# Interface substitutions in a nanobody against Arabidopsis TCHQD

The target was the glutathione S-transferase TCHQD of Arabidopsis thaliana.

Target sequence: MQLYHHPYSIDSQRVRLALEEKGIDYTSYHVNPITGKHMDPSFFRMNPNAKLPVFRNGSHIILDTIEIIEYLERIAEVSSGIEDATFNREVVEWMRKIREWESKLFTLAHIPDNRRLYVSKFLRMVVIARMAESPDLASAYHRKLREAYDTEDKLKDPGALRRSKDHLLRLLDEVETKLEGTTYLAGNEFSMADVMLIPVLARLSLLDLEEEYISSRKNLAEYWALVRRRPSYKKVIGRYFNGWRKYATLVKTWMFVRVRSLLRKY

Starting nanobody, numbered sequentially along the chain: QVQLQESGGGLVQPGGSLRLSCAASGFTFSSYAMSWVRQAPGEGREWVSSISSSGGTTYYADSVKGRFTIARDNVKNTLYLLMDSLKSDDTAVYYCARDYRYTGSYKPYFDYWGQGTQVTVSS

Folding the sequences together gives this model.
């Protein structure tokens, strides 16, 4: 089993948490989307949406985060000798609800415009170069270029940003209420609903927003402390959010983008 | 309001072909696995085929495997069933059903159904 992902991608973290909690062995391939490596033609042919993560088991490729998680649920059930896949309705409802929140727009809104635009320009030049190199993929690359412009337009819309923040606040209020009666999101046992939520909380921590969104909610704050003690969290998220690795990743990414831009080698 | 509306049924001779369609509205179609289920006169409902939310994975009942093809168009919000080499045993009302989950299965979790379209295989 192979996973193409990045340690700071929310959906990548969701799939890796699921793999670790289920004890499923996999080969990890890091693909940094800020460097444009996800736009390389070989990767793009396998994944024409150029989104992470990409899960592969032999010839079977799954691109959707929740489809990957449900696939992993079935594999775990078969391995345990359980023939019927029983997926808790409450778990699926939480997974769908958490997915609906637009994390990309929220994250980009918290990055300084000059840095965001510099990286955005670099990535557009990478796409243009790939279109010239691989004419058979040009239509798909053009679609990615259009998506990039659409995202920039949304970032200029204060209403869209406000709606994303309001959506997150409503979601966290619902979680706060649920956690009053249960240890985990879908009950007293850890589930794939928690796997969907934990990377959202980790993103808030990464953006220095814990006080505003997490600490202000007593039950959520206790939950956040609890889930960070899990071995899966430490391996998938905690390892990459502490100090030196975060700093090293930023420096490497910035150097790569800067050097490639100066040399015009996209 | 979740709505599923089947079409494309009709009368066909044995060995013939039909293409069923199901127009979906009132929900994010691409977020759900979808299934075809049929019901012959006087019988219970029989699962026919399922397709994952992305369309990447398909499942078929043994009775239709190799003859039927399930497909979806997530841009047009439409589910399809291409039926070839039809037999008299295939005579039934065919229903489009939404799976509660993202992945299809041989034991799907249906929460919404269409009205059905009649398929009759008769000489």
């Amino acid at each position: 089993m192979q996973l193409y992902h990045h340690p700071y991608s929310i959906d990548s973290q969701r799939v890796r948490l699921a793999l670790e909690e289920k004890g499923i062995d996999y080969t990890s391939y890091h693909v940094n989307p800020i460097t444009g490596k996800h736009m390389d033609p070989s990767f793009f042919r396998m994944n024409p949406n150029a989104k992470l993560p990409v899960f592969r088991n032999g010839s079977h490729i799954i691109l959707d985060t929740i489809e990957i998680i449900e696939y992993l649920e079935r594999i775990a059930e078969v391995s345990s000798g359980i023939e019927d896949a029983t997926f808790n309705r409450e778990v699926v409802e939480w997974m769908r609800k958490i997915r609906e929140w637009e994390s990309k727009l929220f994250t980009l809104a918290h990055i300084p415009d000059n840095r965001r635009l510099y990286v955005s320009k670099f990535l557009r030049m990478v796409v243009i170069a790939r279109m010239a190199e691989s004419p058979d993929l040009a239509s798909a690359y053009h679609r990615k270029l259009r998506e990039a412009y659409d995202t920039e337009d949304k970032l200029k819309d204060p209403g869209a940003l406000r709606r994303s923040k309001d959506h997150l606040l409503r979601l966290l209020d619902e979680v706060e209420t649920k956690l009053e009666g249960t240890t985990y999101l879908a009950g007293n046992e850890f589930s794939m609903a928690d796997v969907m939520l934990i990377p959202v909380l980790a993103r808030l921590s990464l953006l220095d927003l814990e006080e505003e969104y997490i600490s202000s909610r007593k039950n959520l704050a206790e939950y956040w402390a609890l889930v960070r003690r899990r071995p899966s969290y430490k391996k998938v998220i905690g390892r990459y959010f502490n100090g030196w690795r975060k700093y090293a990743t930023l420096v490497k990414t910035w150097m790569f983008v800067r050097v490639r831009s100066l040399l015009r080698k996209y | 309001q979740v709505q599923l509306q089947e079409s494309g049924g009709g009368l066909v001779q044995p060995g013939g072909s039909l293409r069923l369609s199901c127009a979906a509205s009132g929900f994010t179609f691409s977020s759900y696995a979808m299934s075809w289920v049929r019901q012959a006169p006087g019988e219970g409902r029989e699962w026919v085929s399922s397709i994952s939310s992305s369309g990447g994975t398909t499942y078929y009942a043994d009775s239709v495997k190799g003859r039927f093809t399930i497909a979806r168009d997530n841009v047009k919000n439409t589910l399809y069933l291409l039926m070839d080499s039809l037999k008299s045993d295939d005579t039934a009302v065919y229903y489009c059903a939404r799976d509660y989950r993202y992945t299809g299965s041989y034991k799907p979790y249906f929460d919404y159904w269409g009205q059905g379209t009649q398929v009759t295989v008769s000489s």

All structures and outcomes described here were computed predictions, and none was measured experimentally.

## The three CDR loops

The first design, carrying S31D, T57S and T103S, showed unchanged predicted binding, as poor as that of the starting nanobody. Neither molecule could be placed reliably on the target, so there were no contacts by which to judge the new charge in CDR1 or the smaller side chains in CDR2 and CDR3.

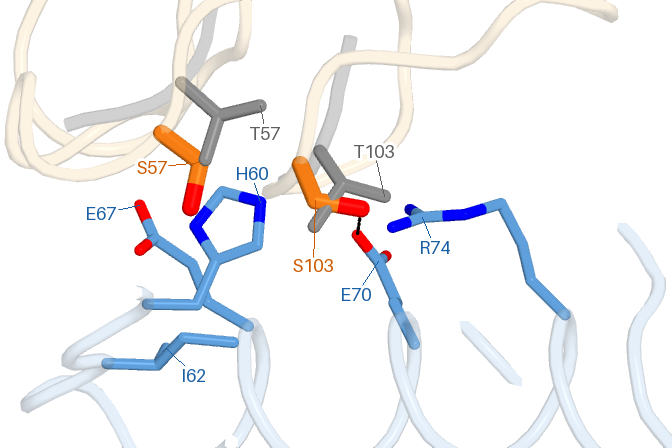
T103S and T57S near target H60, E67, E70 and R74, with old side chains in gray, new ones in orange and target residues in blue. Throughout, dashed lines are the polar contacts of just the one model drawn; the text counts only contacts that most of the models share.

Predicted binding after Y32Q in CDR1 and S54H in CDR2 was on par with that of the starting nanobody, which remained the running best. Removing a ring from one loop and adding one to another left the binding mode undefined.

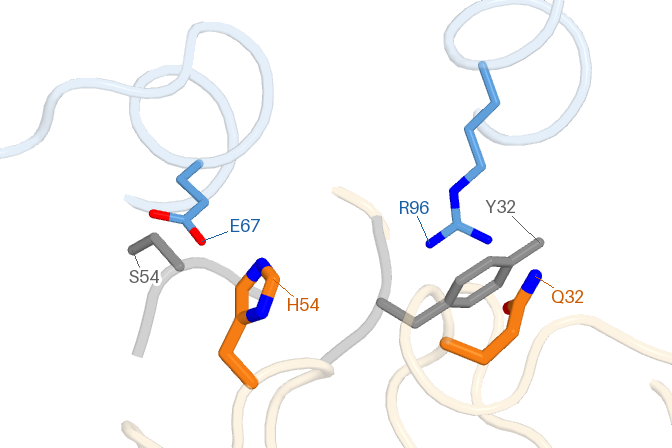
Y32Q and S54H with target E67 and R96.

With T57S and S105Y, the predicted affinity rose sharply, and this design became the running best. A defined complex emerged, in which Y105 of CDR3 lay against target R74 and S57 of CDR2 grazed target H60. An aromatic ring offers a broad surface to an arginine side chain, which may explain the gain, although S105Y was not tested alone.

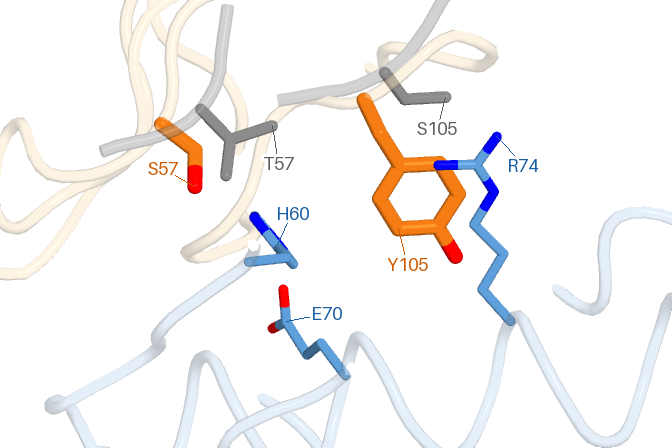
S105Y and T57S with target H60, E70 and R74.

## Around CDR3 positions 103 and 105

The T103S, Y105W and Y112S variant showed essentially unchanged predicted binding and was set aside. Binder S103 kept the threonine's hydrogen bonds to target E70 but lost its packing against E67 and E70, while the larger W105 reached target Y71 as well as R74. Position 112 made no lasting contact in either form. Elsewhere, binder Y102 and D111 ceased to pack against target V92 and R89, respectively, so gains and losses may have cancelled.

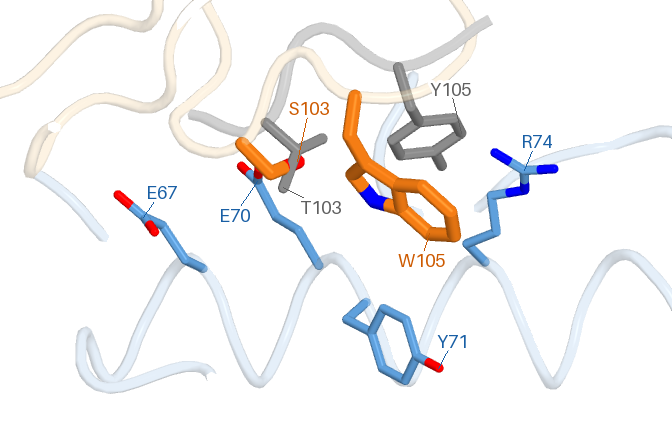
T103S and Y105W with target E67, E70, Y71 and R74.

Modelled binding after S31Y and T103N was far worse than that of the running best, and the nanobody no longer had a reliable placement. Binder S31 had rested against target R96 with a backbone hydrogen bond, and T103 had hydrogen-bonded to target E70. These close contacts may favor small hydroxyl side chains, but the two substitutions could not be separated.

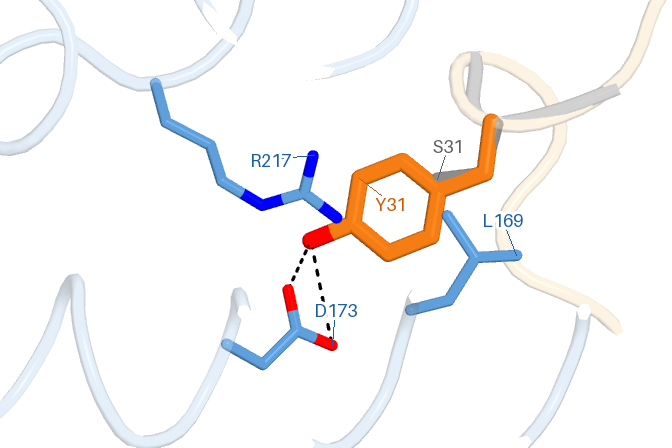
S31Y, with the old binder laid onto the new pose, near target L169, D173 and R217.

With T103S and Y105W alone, the predicted affinity rose, and both were carried forward. Binder S103 hydrogen-bonded to and packed against target E70, and W105 again covered target Y71 and R74, although binder R101 lost its packing on E70. The contacts of binder Y102 and D111 survived this time. Since the fourth design differed only by Y112S, Y112 may have supported the loop indirectly in this background.

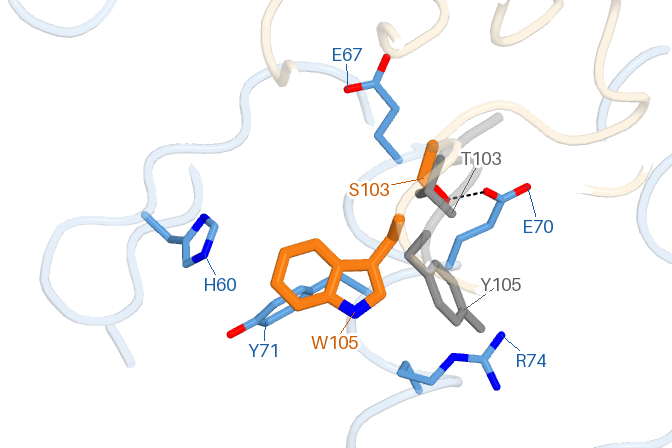
T103S and Y105W with target H60, E67, E70, Y71 and R74.

## The CDR3 aromatics and the target helices

The S35N, Y100W and W105Y variant showed improved predicted binding and became the running best. Binder W100 retained the tyrosine's packing against target R89 and V92 and its backbone hydrogen bond to R96, and the larger ring also reached N88. The restored Y105 only brushed target R74, S103 lost its packing on target E70, and position 35 in CDR1 made no persistent contact before or after. The indole at position 100 was thus a plausible source of the gain, though this design did not isolate it.

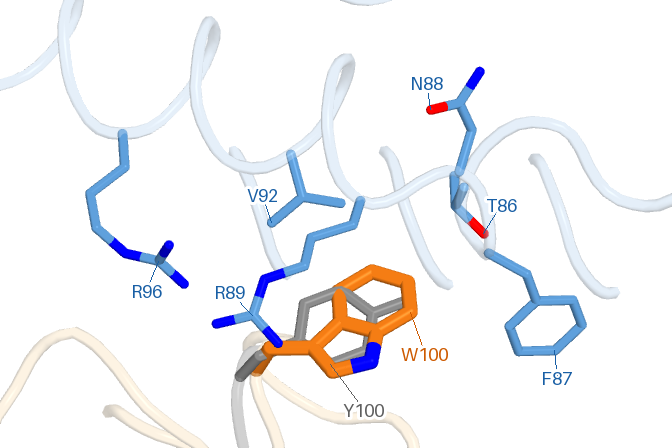
Y100W with target F87, N88, R89, V92 and R96.

Computed binding after Y105Q and Y106V was far worse than that of the running best. Binder Q105 touched target R74 as lightly as the tyrosine had, but V106 lost the packing of Y106 against that arginine, perhaps because valine is too short. The backbone hydrogen bond from binder S53 to target E67 also disappeared, as did the contact of Y102 with target V92. New hydrogen bonds, from binder R101 to the target F87 backbone and from S103 and G104 to target R74, evidently did not compensate.

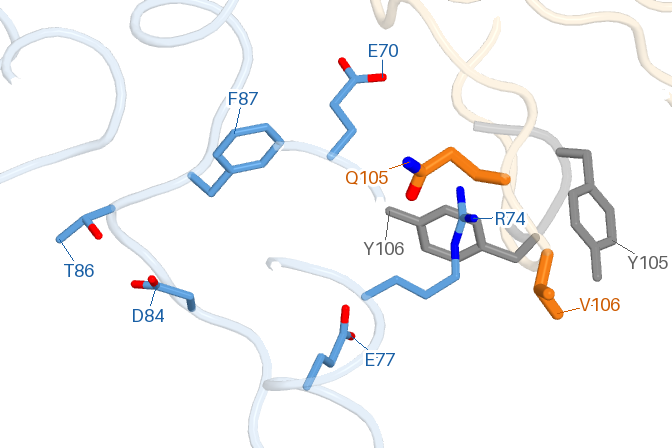
Y106V and Y105Q with target E70, R74, E77 and F87.

With G104S, Y106W and Y112S, the predicted affinity stayed about where it was, and the running best was retained. Binder W106 kept the contact with target R74, extended onto E70 and hydrogen-bonded to E77. S104 lost the glycine's slight contact with target E70, and position 112 remained unengaged. The contacts did not explain why the broader reach of W106 brought no net benefit.

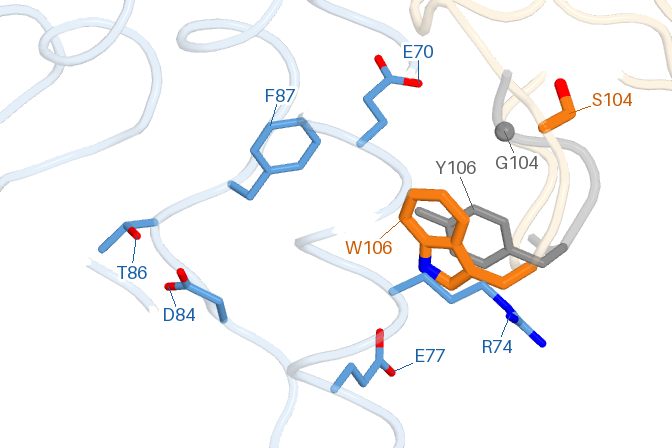
Y106W and G104S with target E70, R74, E77 and F87.

The N35S, W100Y and Y112S variant showed greatly reduced predicted binding, with no dependable binding mode. Of the replaced residues, only W100 had consistently touched the target, at N88, R89, V92 and R96. Its smaller replacement may have contributed, as may indirect effects of positions 35 and 112 on loop shape.

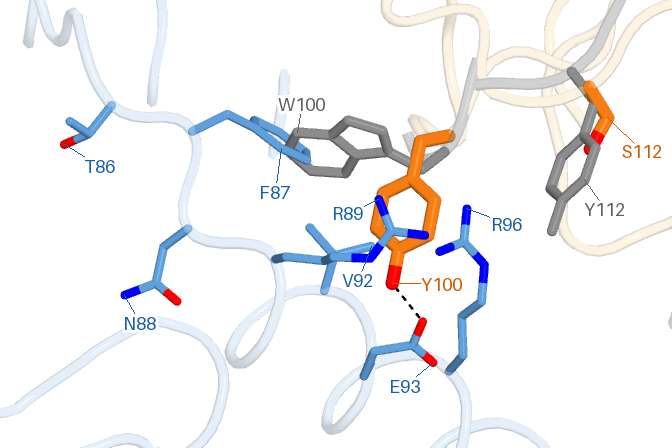
W100Y and Y112S with target N88, R89, V92, E93 and R96.

Predicted binding after W100Y, Y105W and Y112S was worse than that of the running best, although the complex persisted. Binder Y100 gave up target N88 while gaining packing on F87 and E93 and a hydrogen bond to E93, and S103 regained its packing on target E70. Neither W105 nor S112 held a contact. Binder Y102 lost target V92, and D111 lost a salt bridge to target R89, losses that may have outweighed the new interactions.

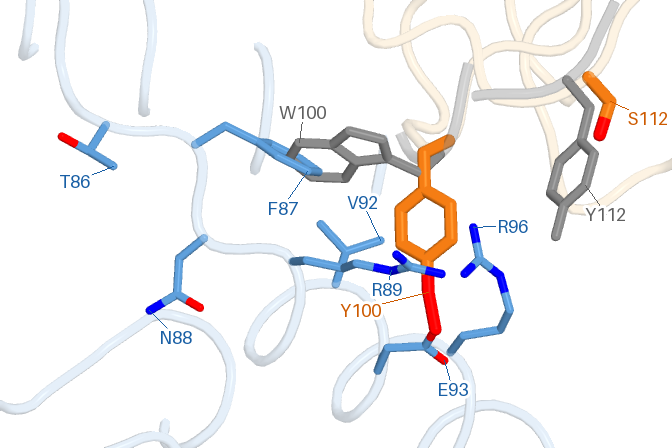
W100Y and Y112S with target F87, R89, V92, E93 and R96.

With Y102L, Y106L and K107M, the predicted affinity fell steeply, and the nanobody's position became uncertain. Binder Y102 had lain against target I66, V92 and R96, with a backbone hydrogen bond to E70. Y106 had covered target R74, and K107 had formed a salt bridge with target E77. The replacements were hydrophobic but offered neither flat rings nor a positive charge, and any of these losses could have mattered.

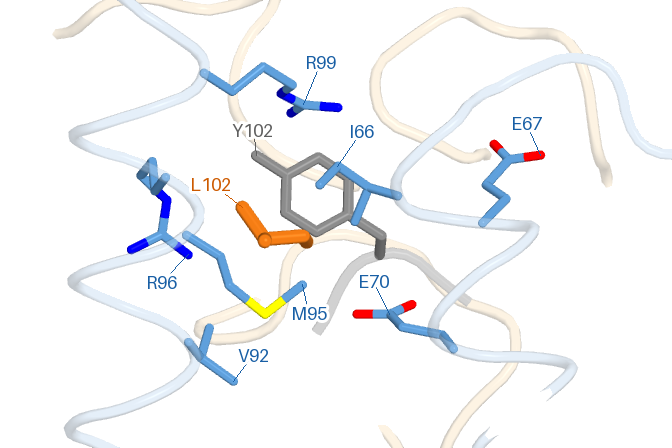
Y102L with target I66, E70, V92, M95, R96 and R99.

The S57T, G104S, Y106W and Y112S variant showed improved predicted binding and became the running best. Binder W106 spread across target E70, E73, R74, E77, T86 and F87 and hydrogen-bonded to E77, while Y105 gained packing on target E70 and a backbone hydrogen bond to R74. S104 and S112 made no lasting contact. Only S57T distinguished this design from the ninth, so the threonine made the difference in this background. Its faint contact with target H60 hardly explained that, and it may instead have altered how the loops were seated.

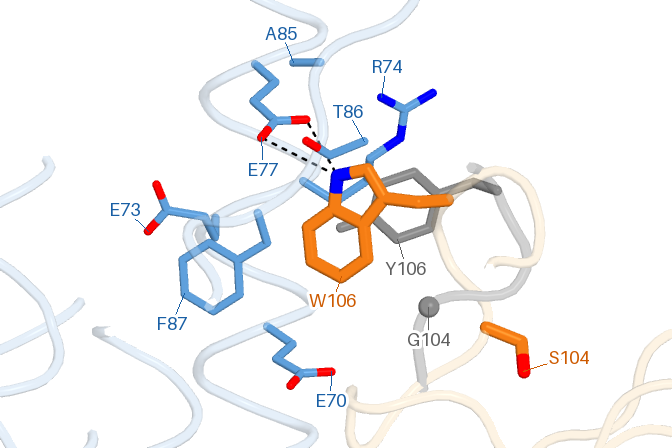
Y106W and G104S with target E70, E73, R74, E77, T86 and F87.

Modelled binding after R101N, Y105V and K107Y was far worse than that of the running best, and no well-defined complex remained. Binder Y105 had packed against target E70, Y71 and R74, whereas R101 had only skimmed the surface and K107 had by then no stable partner. Exchanging the ring at 105 for a short, branched side chain was a likely cause, though not an isolated one.

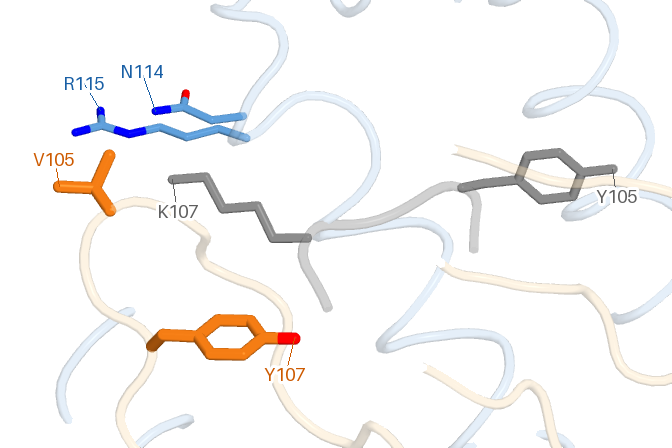
Y105V and K107Y, with the old binder laid onto the new pose, near target N114 and R115.

With W100E and Y102K, the predicted affinity fell sharply, again without a reliable placement. Both binder rings had lain against target V92, with W100 also on N88 and R89, and Y102 on I66 and R96. Although the target offered opposite charges nearby, covering its nonpolar surface with charged side chains would probably have cost both packing and hydration.

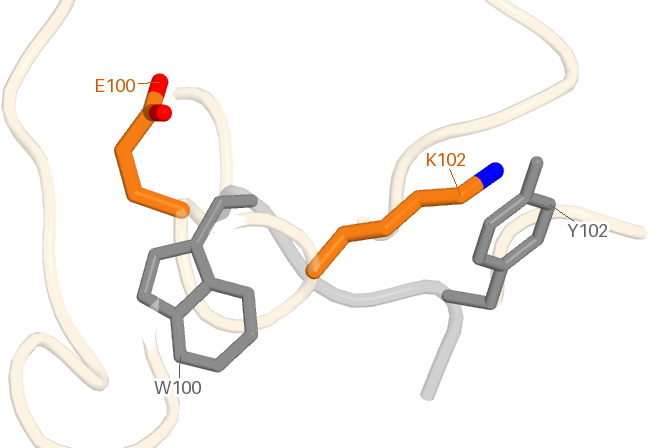
Y102K and W100E, with the old binder laid onto the new pose and no target residue close enough to be drawn.

## The rim and center of the interface

The S104N, P108H and Y109E variant showed essentially unchanged predicted binding and was not retained. None of these CDR3 positions held a target contact before or after. Elsewhere, binder Y32 gained a hydrogen bond to target R96, R101 packed against target E70, K107 paired with target E77, and binder R98 no longer lay close to the like charge of target R89. These changes may have been offset by Y105 losing its packing on target E70 and its backbone hydrogen bond to R74.

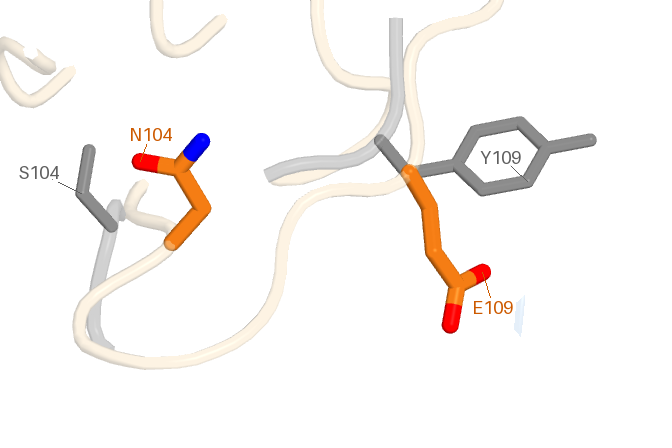
Y109E and S104N, with no target residue close enough to be drawn.

Predicted binding after S30D, S104N and Y109E was better than that of the running best, and all three were carried forward. Binder E109 now formed a salt bridge with target R89, where the tyrosine had made no steady interaction. D30 in CDR1 and N104 stayed unengaged, and Y105 lost its packing on target E70. The charge pair was a reasonable explanation, but the preceding design had carried E109 without forming it, so either keeping P108 or adding D30 may have been needed.

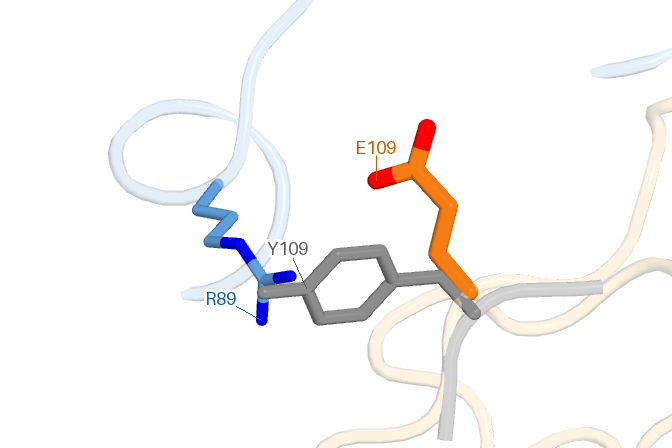
Y109E with target R89.

With S54Y, Y105R and D111R, the computed affinity fell greatly, and the defined binding mode was lost. Binder S54 in CDR2 had hydrogen-bonded to target E67 through both backbone and side chain, an arrangement that a bulky tyrosine might disrupt. Y105 had lain against target H60, Y71 and R74, and D111 had lightly touched target R89. Each new arginine would therefore have faced a target arginine, suggesting repulsion as another cause.

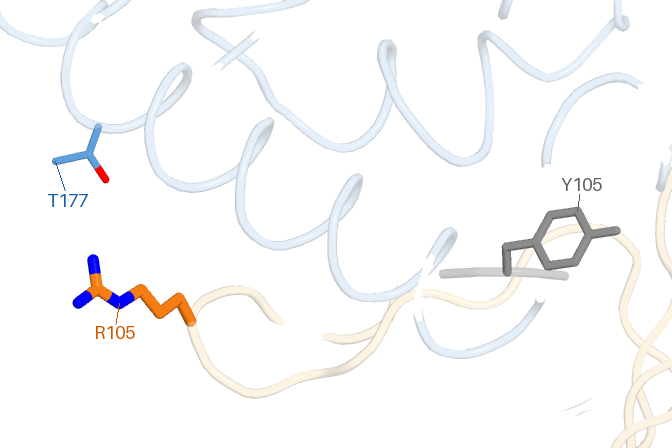
Y105R, with the old binder laid onto the new pose, near target T177.

The W100Y variant showed reduced predicted binding and was not adopted. Binder Y100 preserved the packing against target R89 and V92 and the backbone hydrogen bond to R96, but did not reach N88. New packing of binder Y102 on target R99 and of W106 on target E77 did not make up the difference. This single substitution isolated the preference for tryptophan over tyrosine, probably a consequence of its larger ring surface.

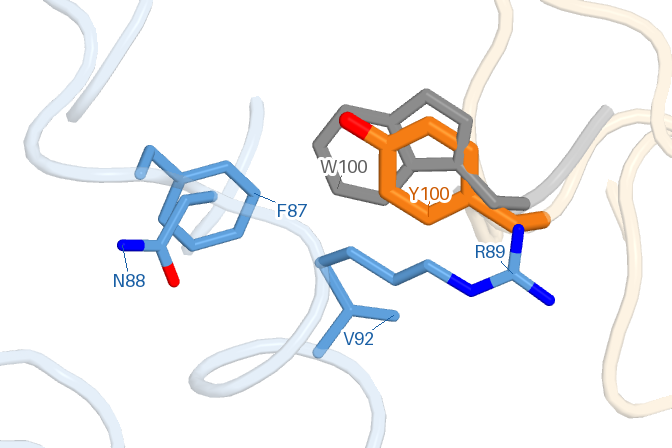
W100Y with target F87, N88, R89 and V92.

## The interface as a whole

The best design overall was the seventeenth, which was predicted to bind far better than the starting nanobody, through a confidently modelled interface. It differed from the start by S30D, S35N, Y100W, T103S, G104N, S105Y, Y106W, Y109E and Y112S.

Final sequence: QVQLQESGGGLVQPGGSLRLSCAASGFTFDSYAMNWVRQAPGEGREWVSSISSSGGTTYYADSVKGRFTIARDNVKNTLYLLMDSLKSDDTAVYYCARDWRYSNYWKPEFDSWGQGTQVTVSS

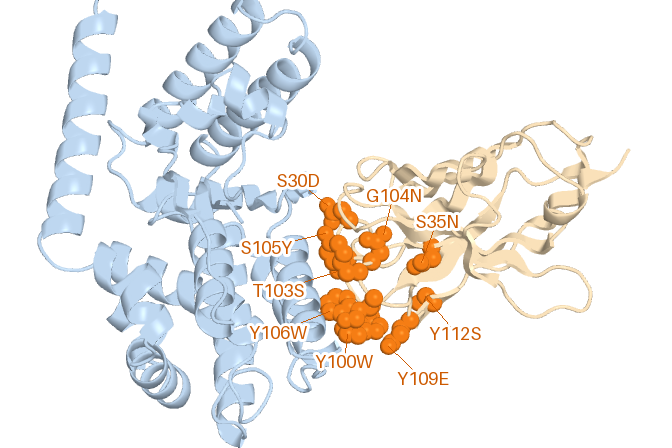
The final complex, with the target in pale blue, the binder in pale orange and side chains that differ from the start as orange spheres.

The predictions favored an aromatic CDR3 laid across a charged, largely helical surface. Tryptophan at binder position 100 covered target N88, R89 and V92, and tyrosine at 102 met I66, V92 and R96. Target R74 was shared by a ring at 105, where tyrosine also engaged H60 and Y71, and by tryptophan at 106, which hydrogen-bonded to E77.

Around these rings, the favored side chains were mostly small and polar. Binder serines 52 to 54 hydrogen-bonded to target E67, S103 and R101 met target E70, and S31 and Y32 held target R96. Glutamate at 109 could pair with target R89, and threonine was preferred to serine at 57 in the W106 background.

The predictions disfavored shrinking W100, as well as designs that replaced the rings at 100, 102, 105 or 106 with aliphatic, polar or charged side chains. Designs that enlarged the residues at 31, 54 or 103, or set arginines opposite target R74 and R89, also fared poorly. Apart from W100Y, these cautions rested on combined substitutions and applied less certainly to any single position.